Side-chain swaps in an antibody Fv against an IDEAL domain-containing protein

Target, an IDEAL domain-containing protein: MNSKHGLSQGRLNAAKDYTRIFLENISRIELMYQLSLNKKVDGKEAENFIARHIKEIERDWERFKTYIEQRDDMRELD

Starting Fv, with heavy (HC) and light (LC) chains each numbered sequentially: VH: EVQLVQSGAEVKKPGSSVKVSCKASGGTILGYTISWVRQAPGQGLEWMGGIMPYYGTANYAQKFQGRVTITADESTSTAYMELSSLRSEDTAVYYCARGDGRPSNLDSWGQGTLVTVSS VL: NFMLTQPHSVSESPGKTVTISCTRSSGSLSGLFLYWYQQRPGSAPTTVIYRGSDRPSGVPDRFSGSIDSSSNSASLTISGLKTEDEADYYCQSVDDNGTIYVFGGGTKLTVL

Predicted complex (target, then binder):
Amino acid sequence: MNSKHGLSQGRLNAAKDYTRIFLENISRIELMYQLSLNKKVDGKEAENFIARHIKEIERDWERFKTYIEQRDDMRELD
Amino acid sequence: EVQLVQSGAEVKKPGSSVKVSCKASGGTILGYTISWVRQAPGQGLEWMGGIMPYYGTANYAQKFQGRVTITADESTSTAYMELSSLRSEDTAVYYCARGDGRPSNLDSWGQGTLVTVSS
Amino acid sequence: NFMLTQPHSVSESPGKTVTISCTRSSGSLSGLFLYWYQQRPGSAPTTVIYRGSDRPSGVPDRFSGSIDSSSNSASLTISGLKTEDEADYYCQSVDDNGTIYVFGGGTKLTVL
Repeated sequence: MNSKHGLSQGRLNAAKDYTRIFLENISRIELMYQLSLNKKVDGKEAENFIARHIKEIERDWERFKTYIEQRDDMRELD
Repeated sequence: EVQLVQSGAEVKKPGSSVKVSCKASGGTILGYTISWVRQAPGQGLEWMGGIMPYYGTANYAQKFQGRVTITADESTSTAYMELSSLRSEDTAVYYCARGDGRPSNLDSWGQGTLVTVSS
Repeated sequence: NFMLTQPHSVSESPGKTVTISCTRSSGSLSGLFLYWYQQRPGSAPTTVIYRGSDRPSGVPDRFSGSIDSSSNSASLTISGLKTEDEADYYCQSVDDNGTIYVFGGGTKLTVL
């Protein structure tokens, strides 16, 4: 099977946006975890926040894989 | 779960300032963003600025830079927006809204505060 | 420093499908940074689509969102249109740093 993944500057820029979002979401998880340890946020609220952000990371990861693995043969460039 | 309750309606004269409060109950403002969005009568939504209360960093739309100050007090779970040098076109409903990420949707909104600027 | 342009109004009959567009003036539109809000008269906005195509819990699946990279636009599509869908709809995005939020001008949906 000869499948190729085509890339463009536009798709690479979009993929970089995902990397920034991953870092931001992980940083927010860390912050909420620390706030919970320091008793500045209710533990249940912190658990719910962290669970939501983990789900967001999982969905963004699947979209990120799509951007990296997909061919750019439709030429949706600007 | 979280409820954002804003201070009451205000009537102001041109040239004065207004400070609107936004108190969170049933939740926290730490770890979130708080945005301020206004809506003039019959007009659309206009983002004014926002703050990340944990970091204390505020960002403002260019249109309001220099006239708006957004702050937060973590001890009372309250955010504030102050708009100075008021003009009649500043008559609007002012909303606060909480977002749970950056960039994030604004998933919890206050009830709105009507600010009327008239002579 | 970009604008989001929406049609001023759209209308359609109950049971039909309507699409509301949202076009970014400069720079690339990213679905990660694209949100749709519904606002009924006298009420604060509520989210109907986030991250371009995701629905919050409680939003009917007849609301859908999409991104078209070739036209640098997003679309909100409401199928099976109901009279309670009559409202103002706003798209919203952020600048490339994720710090400055931008709303579209809003679209008044009338259900005839």

Structures and outcomes alike were computed rather than measured, with each effect drawn from a comparison of predicted interfaces.

1. The first mutant was HC Asp100Glu, in CDR-H3. The aspartate formed a salt bridge with target Arg52 and lay against target His53, with which it shared a backbone hydrogen bond. With the swap in place, predicted binding was about the same as for the starting design, which remained the running best. Glutamate kept the bridge and the packing, but the hydrogen bond went, as did a salt bridge from HC Arg98 to target Glu45. Either length of acid apparently served Arg52.

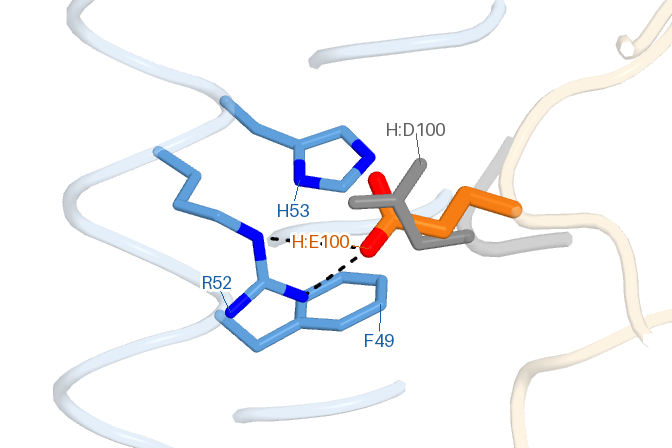
HC Asp100Glu, with the old side chain in gray, the new one in orange, and target Phe49, Arg52 and His53 in blue. These views use one predicted model apiece and draw its polar contacts as dashes; some don't hold up in repeat predictions, and the text doesn't count them.

2. HC Tyr32Ile replaced a CDR-H1 ring that rested on target Phe49. The mutant was predicted to underperform the running best and was dropped. It could not be placed on the target reliably, so there were no new contacts to read. Possibly a branched aliphatic chain could not reproduce the tyrosine's fit against the phenyl ring.

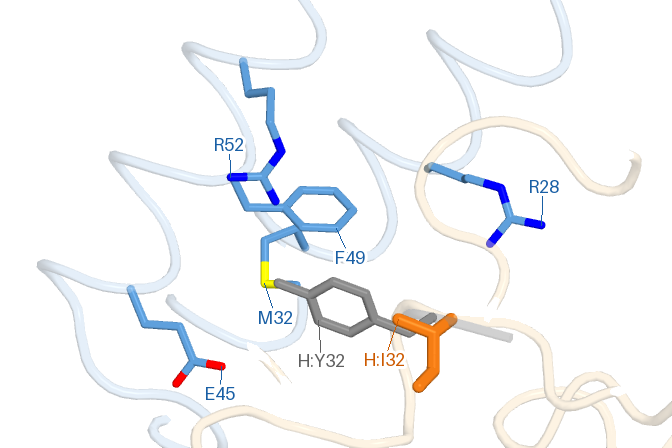
HC Tyr32Ile among target Arg28, Met32, Glu45, Phe49 and Arg52.

3. LC Asn97Asp put a charge on a CDR-L3 residue that only grazed target Arg20. The modelled interaction kept the strength of the running best, and the swap was not retained. The aspartate found no stable partner, which suggested that this position was too peripheral to hold a salt bridge with the arginine.

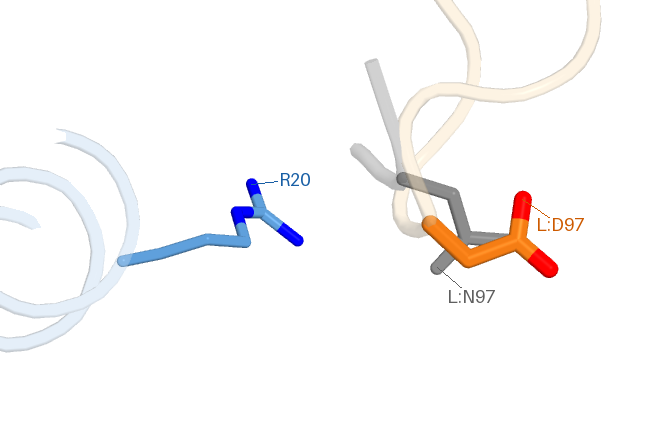
LC Asn97Asp shown with target Arg20.

4. HC Gly31Val added a side chain where CDR-H1 brushed target Arg28, Leu31, Met32, Leu35 and Phe49. Predicted binding was preserved, and glycine stayed. Valine settled against target Leu31, Met32 and Phe49 and made a backbone hydrogen bond with target Arg28, while HC Arg98 lost its bridge to target Glu45. The gains and the loss may have cancelled.

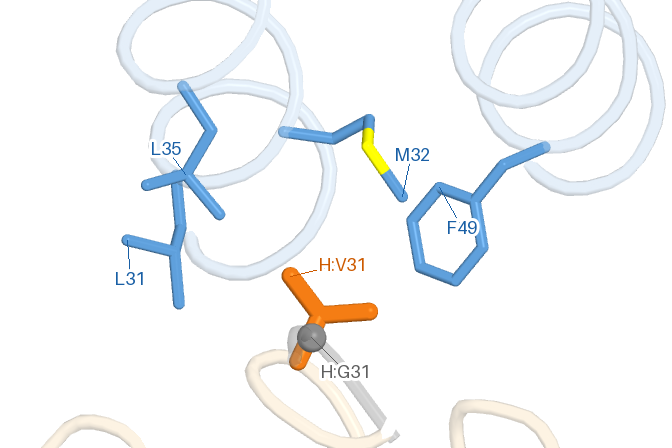
HC Gly31Val beside target Leu31, Met32, Leu35 and Phe49.

5. LC Asp54Asn neutralized a CDR-L2 acid that paired with target Arg59 and Arg63. By prediction, the mutant plausibly bound as well as the running best, which was left unchanged. Both salt bridges went, as did that between HC Arg98 and target Glu45. Asparagine still leaned on target Arg59, however, LC Tyr50 now lay against target Glu56, and LC Arg51 gained a backbone hydrogen bond with target Arg63. These contacts perhaps compensated.

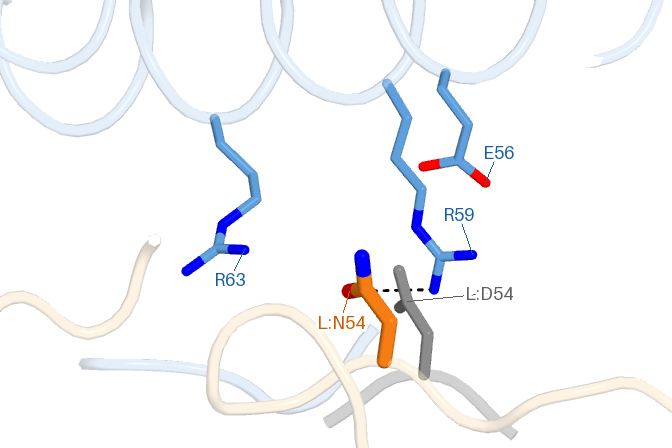
LC Asp54Asn with target Glu56, Arg59 and Arg63.

6. HC Tyr32Trp enlarged the ring that sat on target Phe49. Computed binding was diminished, so the tyrosine was kept. No dependable bound arrangement emerged to explain this. Since isoleucine had also fallen short, hydrophobicity or aromaticity alone seemed insufficient, and the site probably favored the tyrosine's size, its hydroxyl, or both.

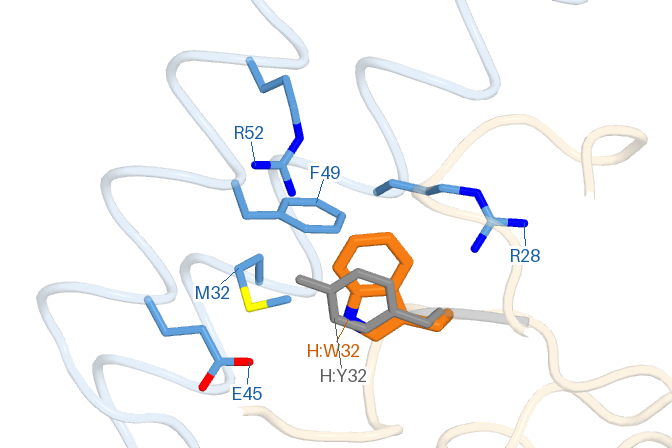
HC Tyr32Trp among target Arg28, Met32, Glu45, Phe49 and Arg52.

7. This mutant combined HC Leu30Thr in CDR-H1 with LC Gly98Ala in CDR-L3. The leucine lay against target Leu35, and the glycine just reached target Arg20. With both in place, predicted binding was weaker than for the running best, and neither was kept. The geometry of the complex was uncertain. Trading leucine for a shorter, more polar residue could have cost hydrophobic contact, but the effects of the two swaps could not be separated.

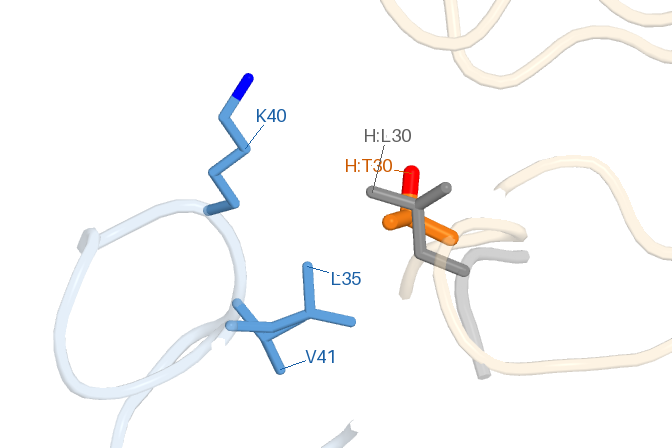
HC Leu30Thr near target Leu35, Lys40 and Val41.

8. HC Thr28Ser removed a methyl group from a CDR-H1 residue that touched target Val41 and Glu45 and had a backbone hydrogen bond with the latter. The mutant outperformed the running best in the prediction and took its place. Serine gave up the packing but held the hydrogen bond, and HC Tyr32 gained its own hydrogen bond to Glu45. The smaller residue may have let the loop sit more comfortably against that glutamate.

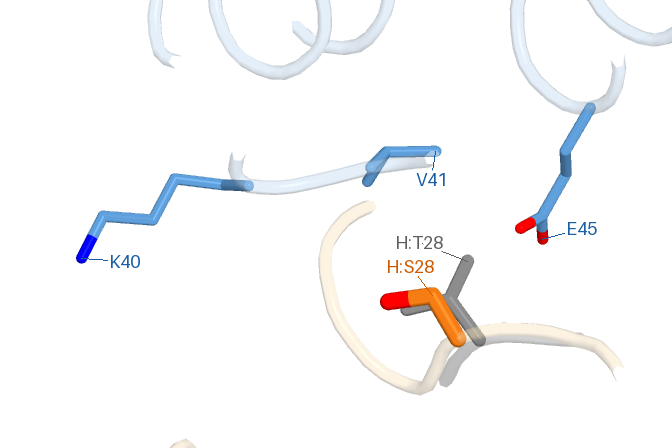
HC Thr28Ser beside target Lys40, Val41 and Glu45.

9. HC Asp100Glu returned, now with LC Ser53Ile in CDR-L2. Here the aspartate bridged to target Arg52, contacted target Phe49 and His53, and shared a backbone hydrogen bond with target Arg28; the serine skimmed target Arg63. The modelled interaction gained strength, and both swaps entered the running best. Glutamate kept the bridge and packing without that hydrogen bond, and isoleucine still hardly reached Arg63. Elsewhere, HC Tyr55 met target Leu31 and LC Asp96 gained a backbone hydrogen bond with target Arg20, although LC Arg51 came near the like charge of target Arg59. A subtle resettling of the interface seemed possible, but neither swap could be given the credit alone.

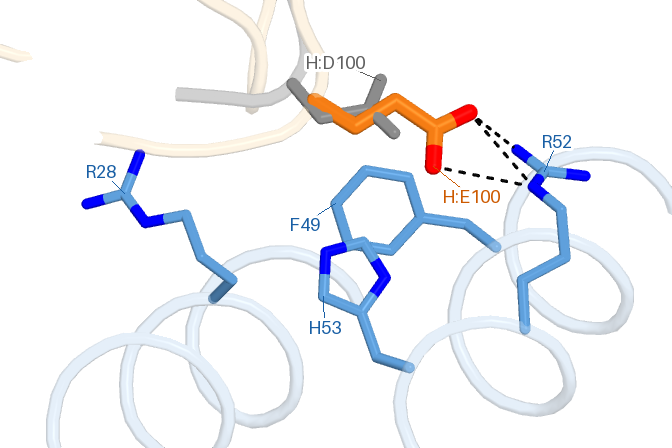
HC Asp100Glu with target Arg28, Phe49, Arg52 and His53.

10. HC Ser28Arg introduced a long cation where serine had its backbone hydrogen bond with target Glu45. Predicted binding was severely impaired, and the swap was discarded. With no trustworthy placement of the Fv, the cause remained a guess. Arginine may have been too bulky for this spot, even with an acid nearby, or been repelled by target Lys40.

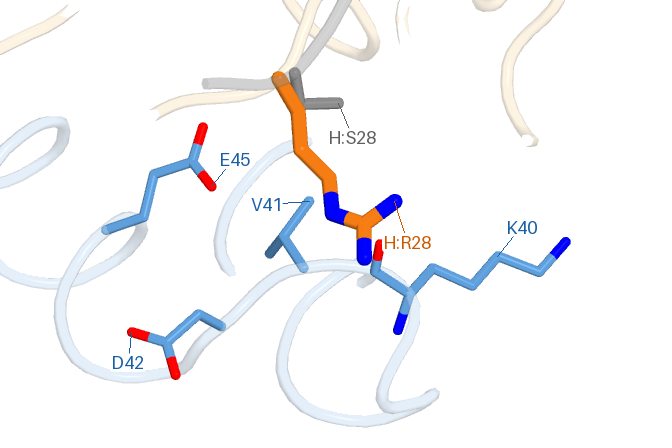
HC Ser28Arg near target Lys40, Val41, Asp42 and Glu45.

11. HC Arg102Tyr changed a CDR-H3 residue that made only glancing contact with target Glu24. The mutant was predicted to bind better and became the running best. Tyrosine lay along target Arg20, Ile21, Glu24 and Arg28, with a hydrogen bond to Arg20 and a backbone one with target Asn25. In exchange, LC Ser30 and LC Leu32 lost contacts with target Asp17, and LC Phe33 left target Arg20. The ring probably covered this helix face better, and it removed a positive charge that had sat close to target Arg28 in the starting design.

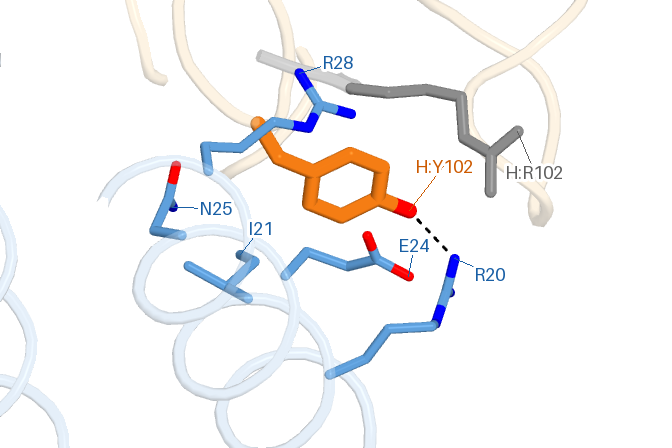
HC Arg102Tyr alongside target Arg20, Ile21, Glu24, Asn25 and Arg28.

12. LC Ile53Arg altered a residue that by now rested on target Arg63. Computed binding was essentially unaffected, and isoleucine stayed. The new arginine also lay against Arg63, despite their like charges. Contact between the long side chains, or screening by solvent, may have made the repulsion tolerable.

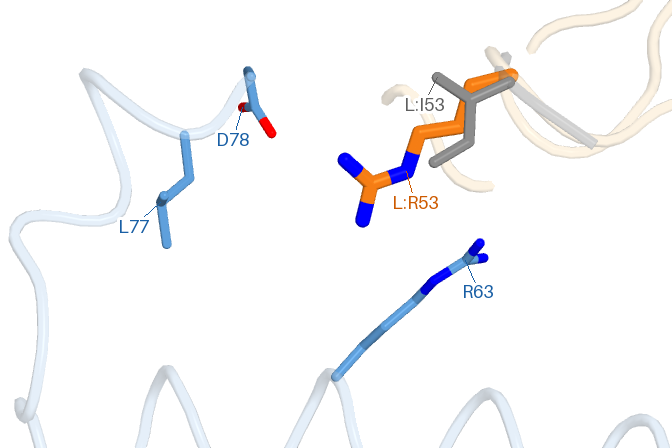
LC Ile53Arg with target Arg63, Leu77 and Asp78.

13. HC Glu100Gly deleted a side chain that bridged to target Arg52, pressed on target Phe49 and His53, and hydrogen-bonded to that histidine. With glycine in place, predicted binding was far weaker than for the running best, which kept its glutamate. Only faint contacts with target Arg28, Phe49 and His53 remained at this position. Losing charge and packing together was the likely cause, perhaps compounded by a more flexible CDR-H3.

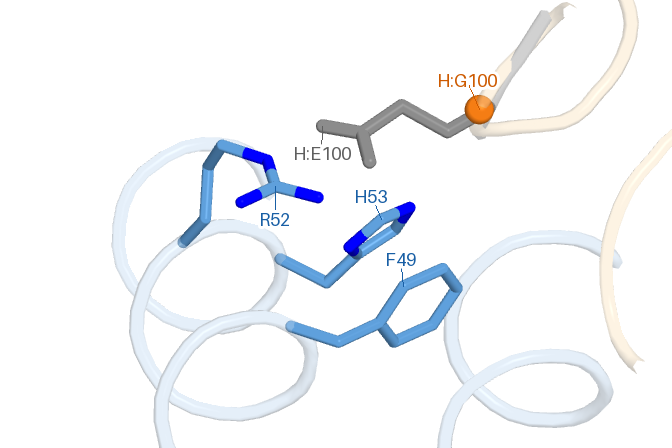
HC Glu100Gly beside target Phe49, Arg52 and His53.

14. HC Glu100Gln was paired with LC Leu32His in CDR-L1. The glutamate engaged target Phe49, Arg52 and His53, while the leucine sat against target Tyr18 and Ile21. This mutant was predicted to underperform the running best and was set aside. Histidine kept the leucine's partners, and glutamine kept the glutamate's but formed no salt bridge. New hydrogen bonds, a backbone one between HC Gly101 and target His53 and another from HC Ser104 to target Arg28, did not make up the difference. The lost charge was a reasonable suspect, though this pairing could not isolate it.

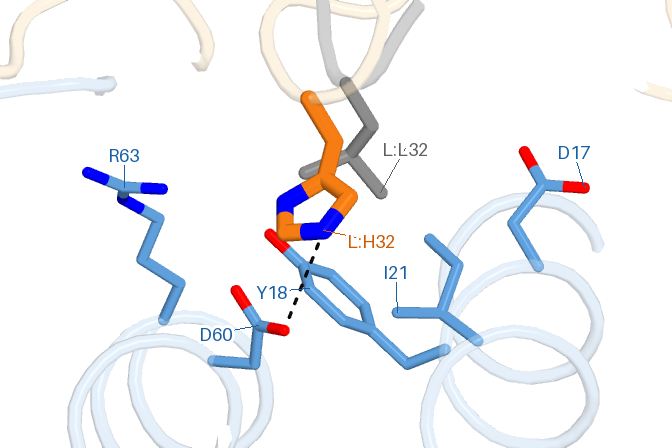
LC Leu32His with target Asp17, Tyr18, Ile21, Asp60 and Arg63.

15. HC Ser28Met placed a long, uncharged side chain at the site of the backbone hydrogen bond with target Glu45. The modelled interaction lost strength against the running best, so serine was retained. Methionine reached target Met32, Val41 and Glu45 but lacked that bond. HC Tyr32 let go of target Met32 and Glu45 and hydrogen-bonded to target Arg52 instead, HC Tyr55 left target Leu31, and LC Ser30 regained its hydrogen bond to target Asp17. Taken with threonine and arginine, this suggested that bulk here disturbed the seating of CDR-H1.

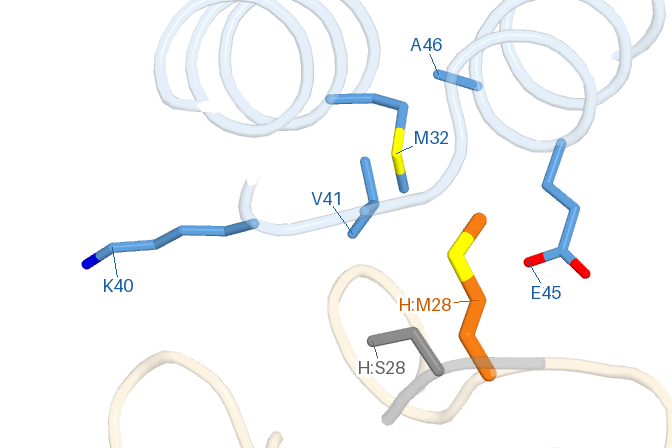
HC Ser28Met among target Met32, Lys40, Val41, Glu45 and Ala46.

16. HC Gly31Val was tried again, where glycine now lightly touched target Leu31, Met32, Leu35 and Phe49. Predicted binding was impaired, and the swap was not carried forward. Valine again contacted target Leu31, Met32 and Phe49, but HC Tyr32 and HC Arg98 both lost their bonds to target Glu45, and HC Tyr55 came off target Leu31. A previously neutral swap may have become costly because the interface had since acquired contacts that valine disrupted.

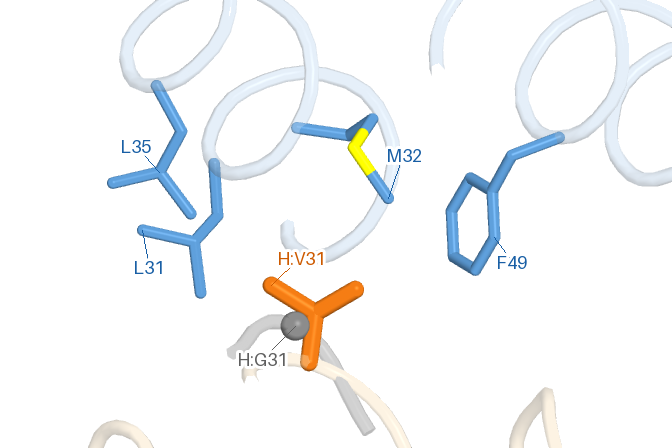
HC Gly31Val with target Leu31, Met32, Leu35 and Phe49.

17. HC Glu100Gln was examined alone, replacing the acid that paired with target Arg52 and lay on target Phe49 and His53. Computed binding was diminished, and the running best stood. Glutamine touched the same residues but offered Arg52 a hydrogen bond in place of the salt bridge. Its hydrogen bond to His53 was gone, though HC Gly101 gained a backbone one there. As the two side chains are nearly alike in shape, the charge probably mattered. This swap could also account for mutant 14, leaving the effect of LC Leu32His unresolved.

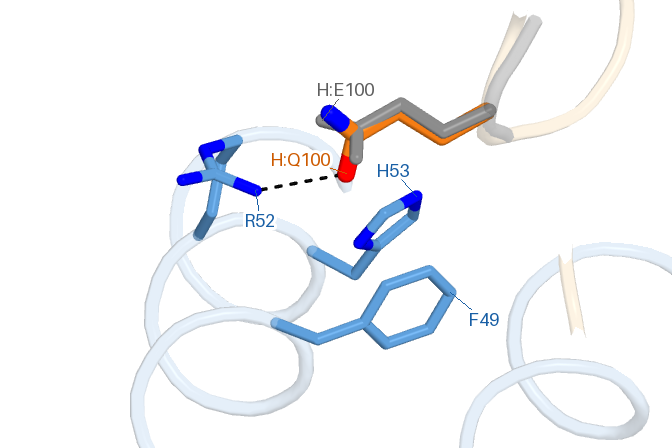
HC Glu100Gln beside target Phe49, Arg52 and His53.

The overall best was mutant 11, carrying HC Thr28Ser, HC Asp100Glu, HC Arg102Tyr and LC Ser53Ile. It was predicted to bind far better than the starting design, with moderate confidence in the modelled interface.

Final sequence: VH: EVQLVQSGAEVKKPGSSVKVSCKASGGSILGYTISWVRQAPGQGLEWMGGIMPYYGTANYAQKFQGRVTITADESTSTAYMELSSLRSEDTAVYYCARGEGYPSNLDSWGQGTLVTVSS VL: NFMLTQPHSVSESPGKTVTISCTRSSGSLSGLFLYWYQQRPGSAPTTVIYRGIDRPSGVPDRFSGSIDSSSNSASLTISGLKTEDEADYYCQSVDDNGTIYVFGGGTKLTVL

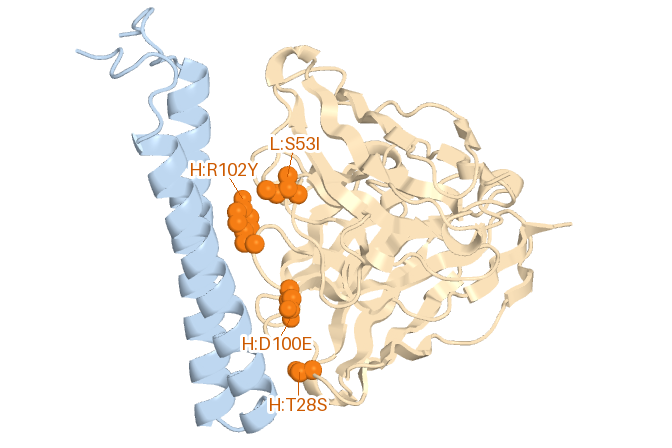
The whole final complex, with the target in pale blue, the binder in pale orange, and side chains that differ from the start as orange spheres.

The predictions favored an acid at HC position 100 to pair with target Arg52, and tyrosine at HC 102 to cover the target helix from Arg20 to Arg28. In CDR-H1 they favored small residues at HC 28 and 31 and tyrosine at HC 32, an arrangement in which HC Ser28, Tyr32 and Arg98 all engaged target Glu45. HC Leu30, Tyr54 and Tyr55 covered the hydrophobic patch at target Leu31 and Leu35. The light chain added packing around target Ile21 through LC Leu32 and Phe33, and salt bridges from LC Arg51 to target Glu56 and Asp60, while LC 53, 54 and 97 tolerated the charge changes tried. The predictions argued against bulk at HC 28 or 31, replacing HC Tyr32, and removing the charge at HC 100, even when a swap brought new contacts of its own.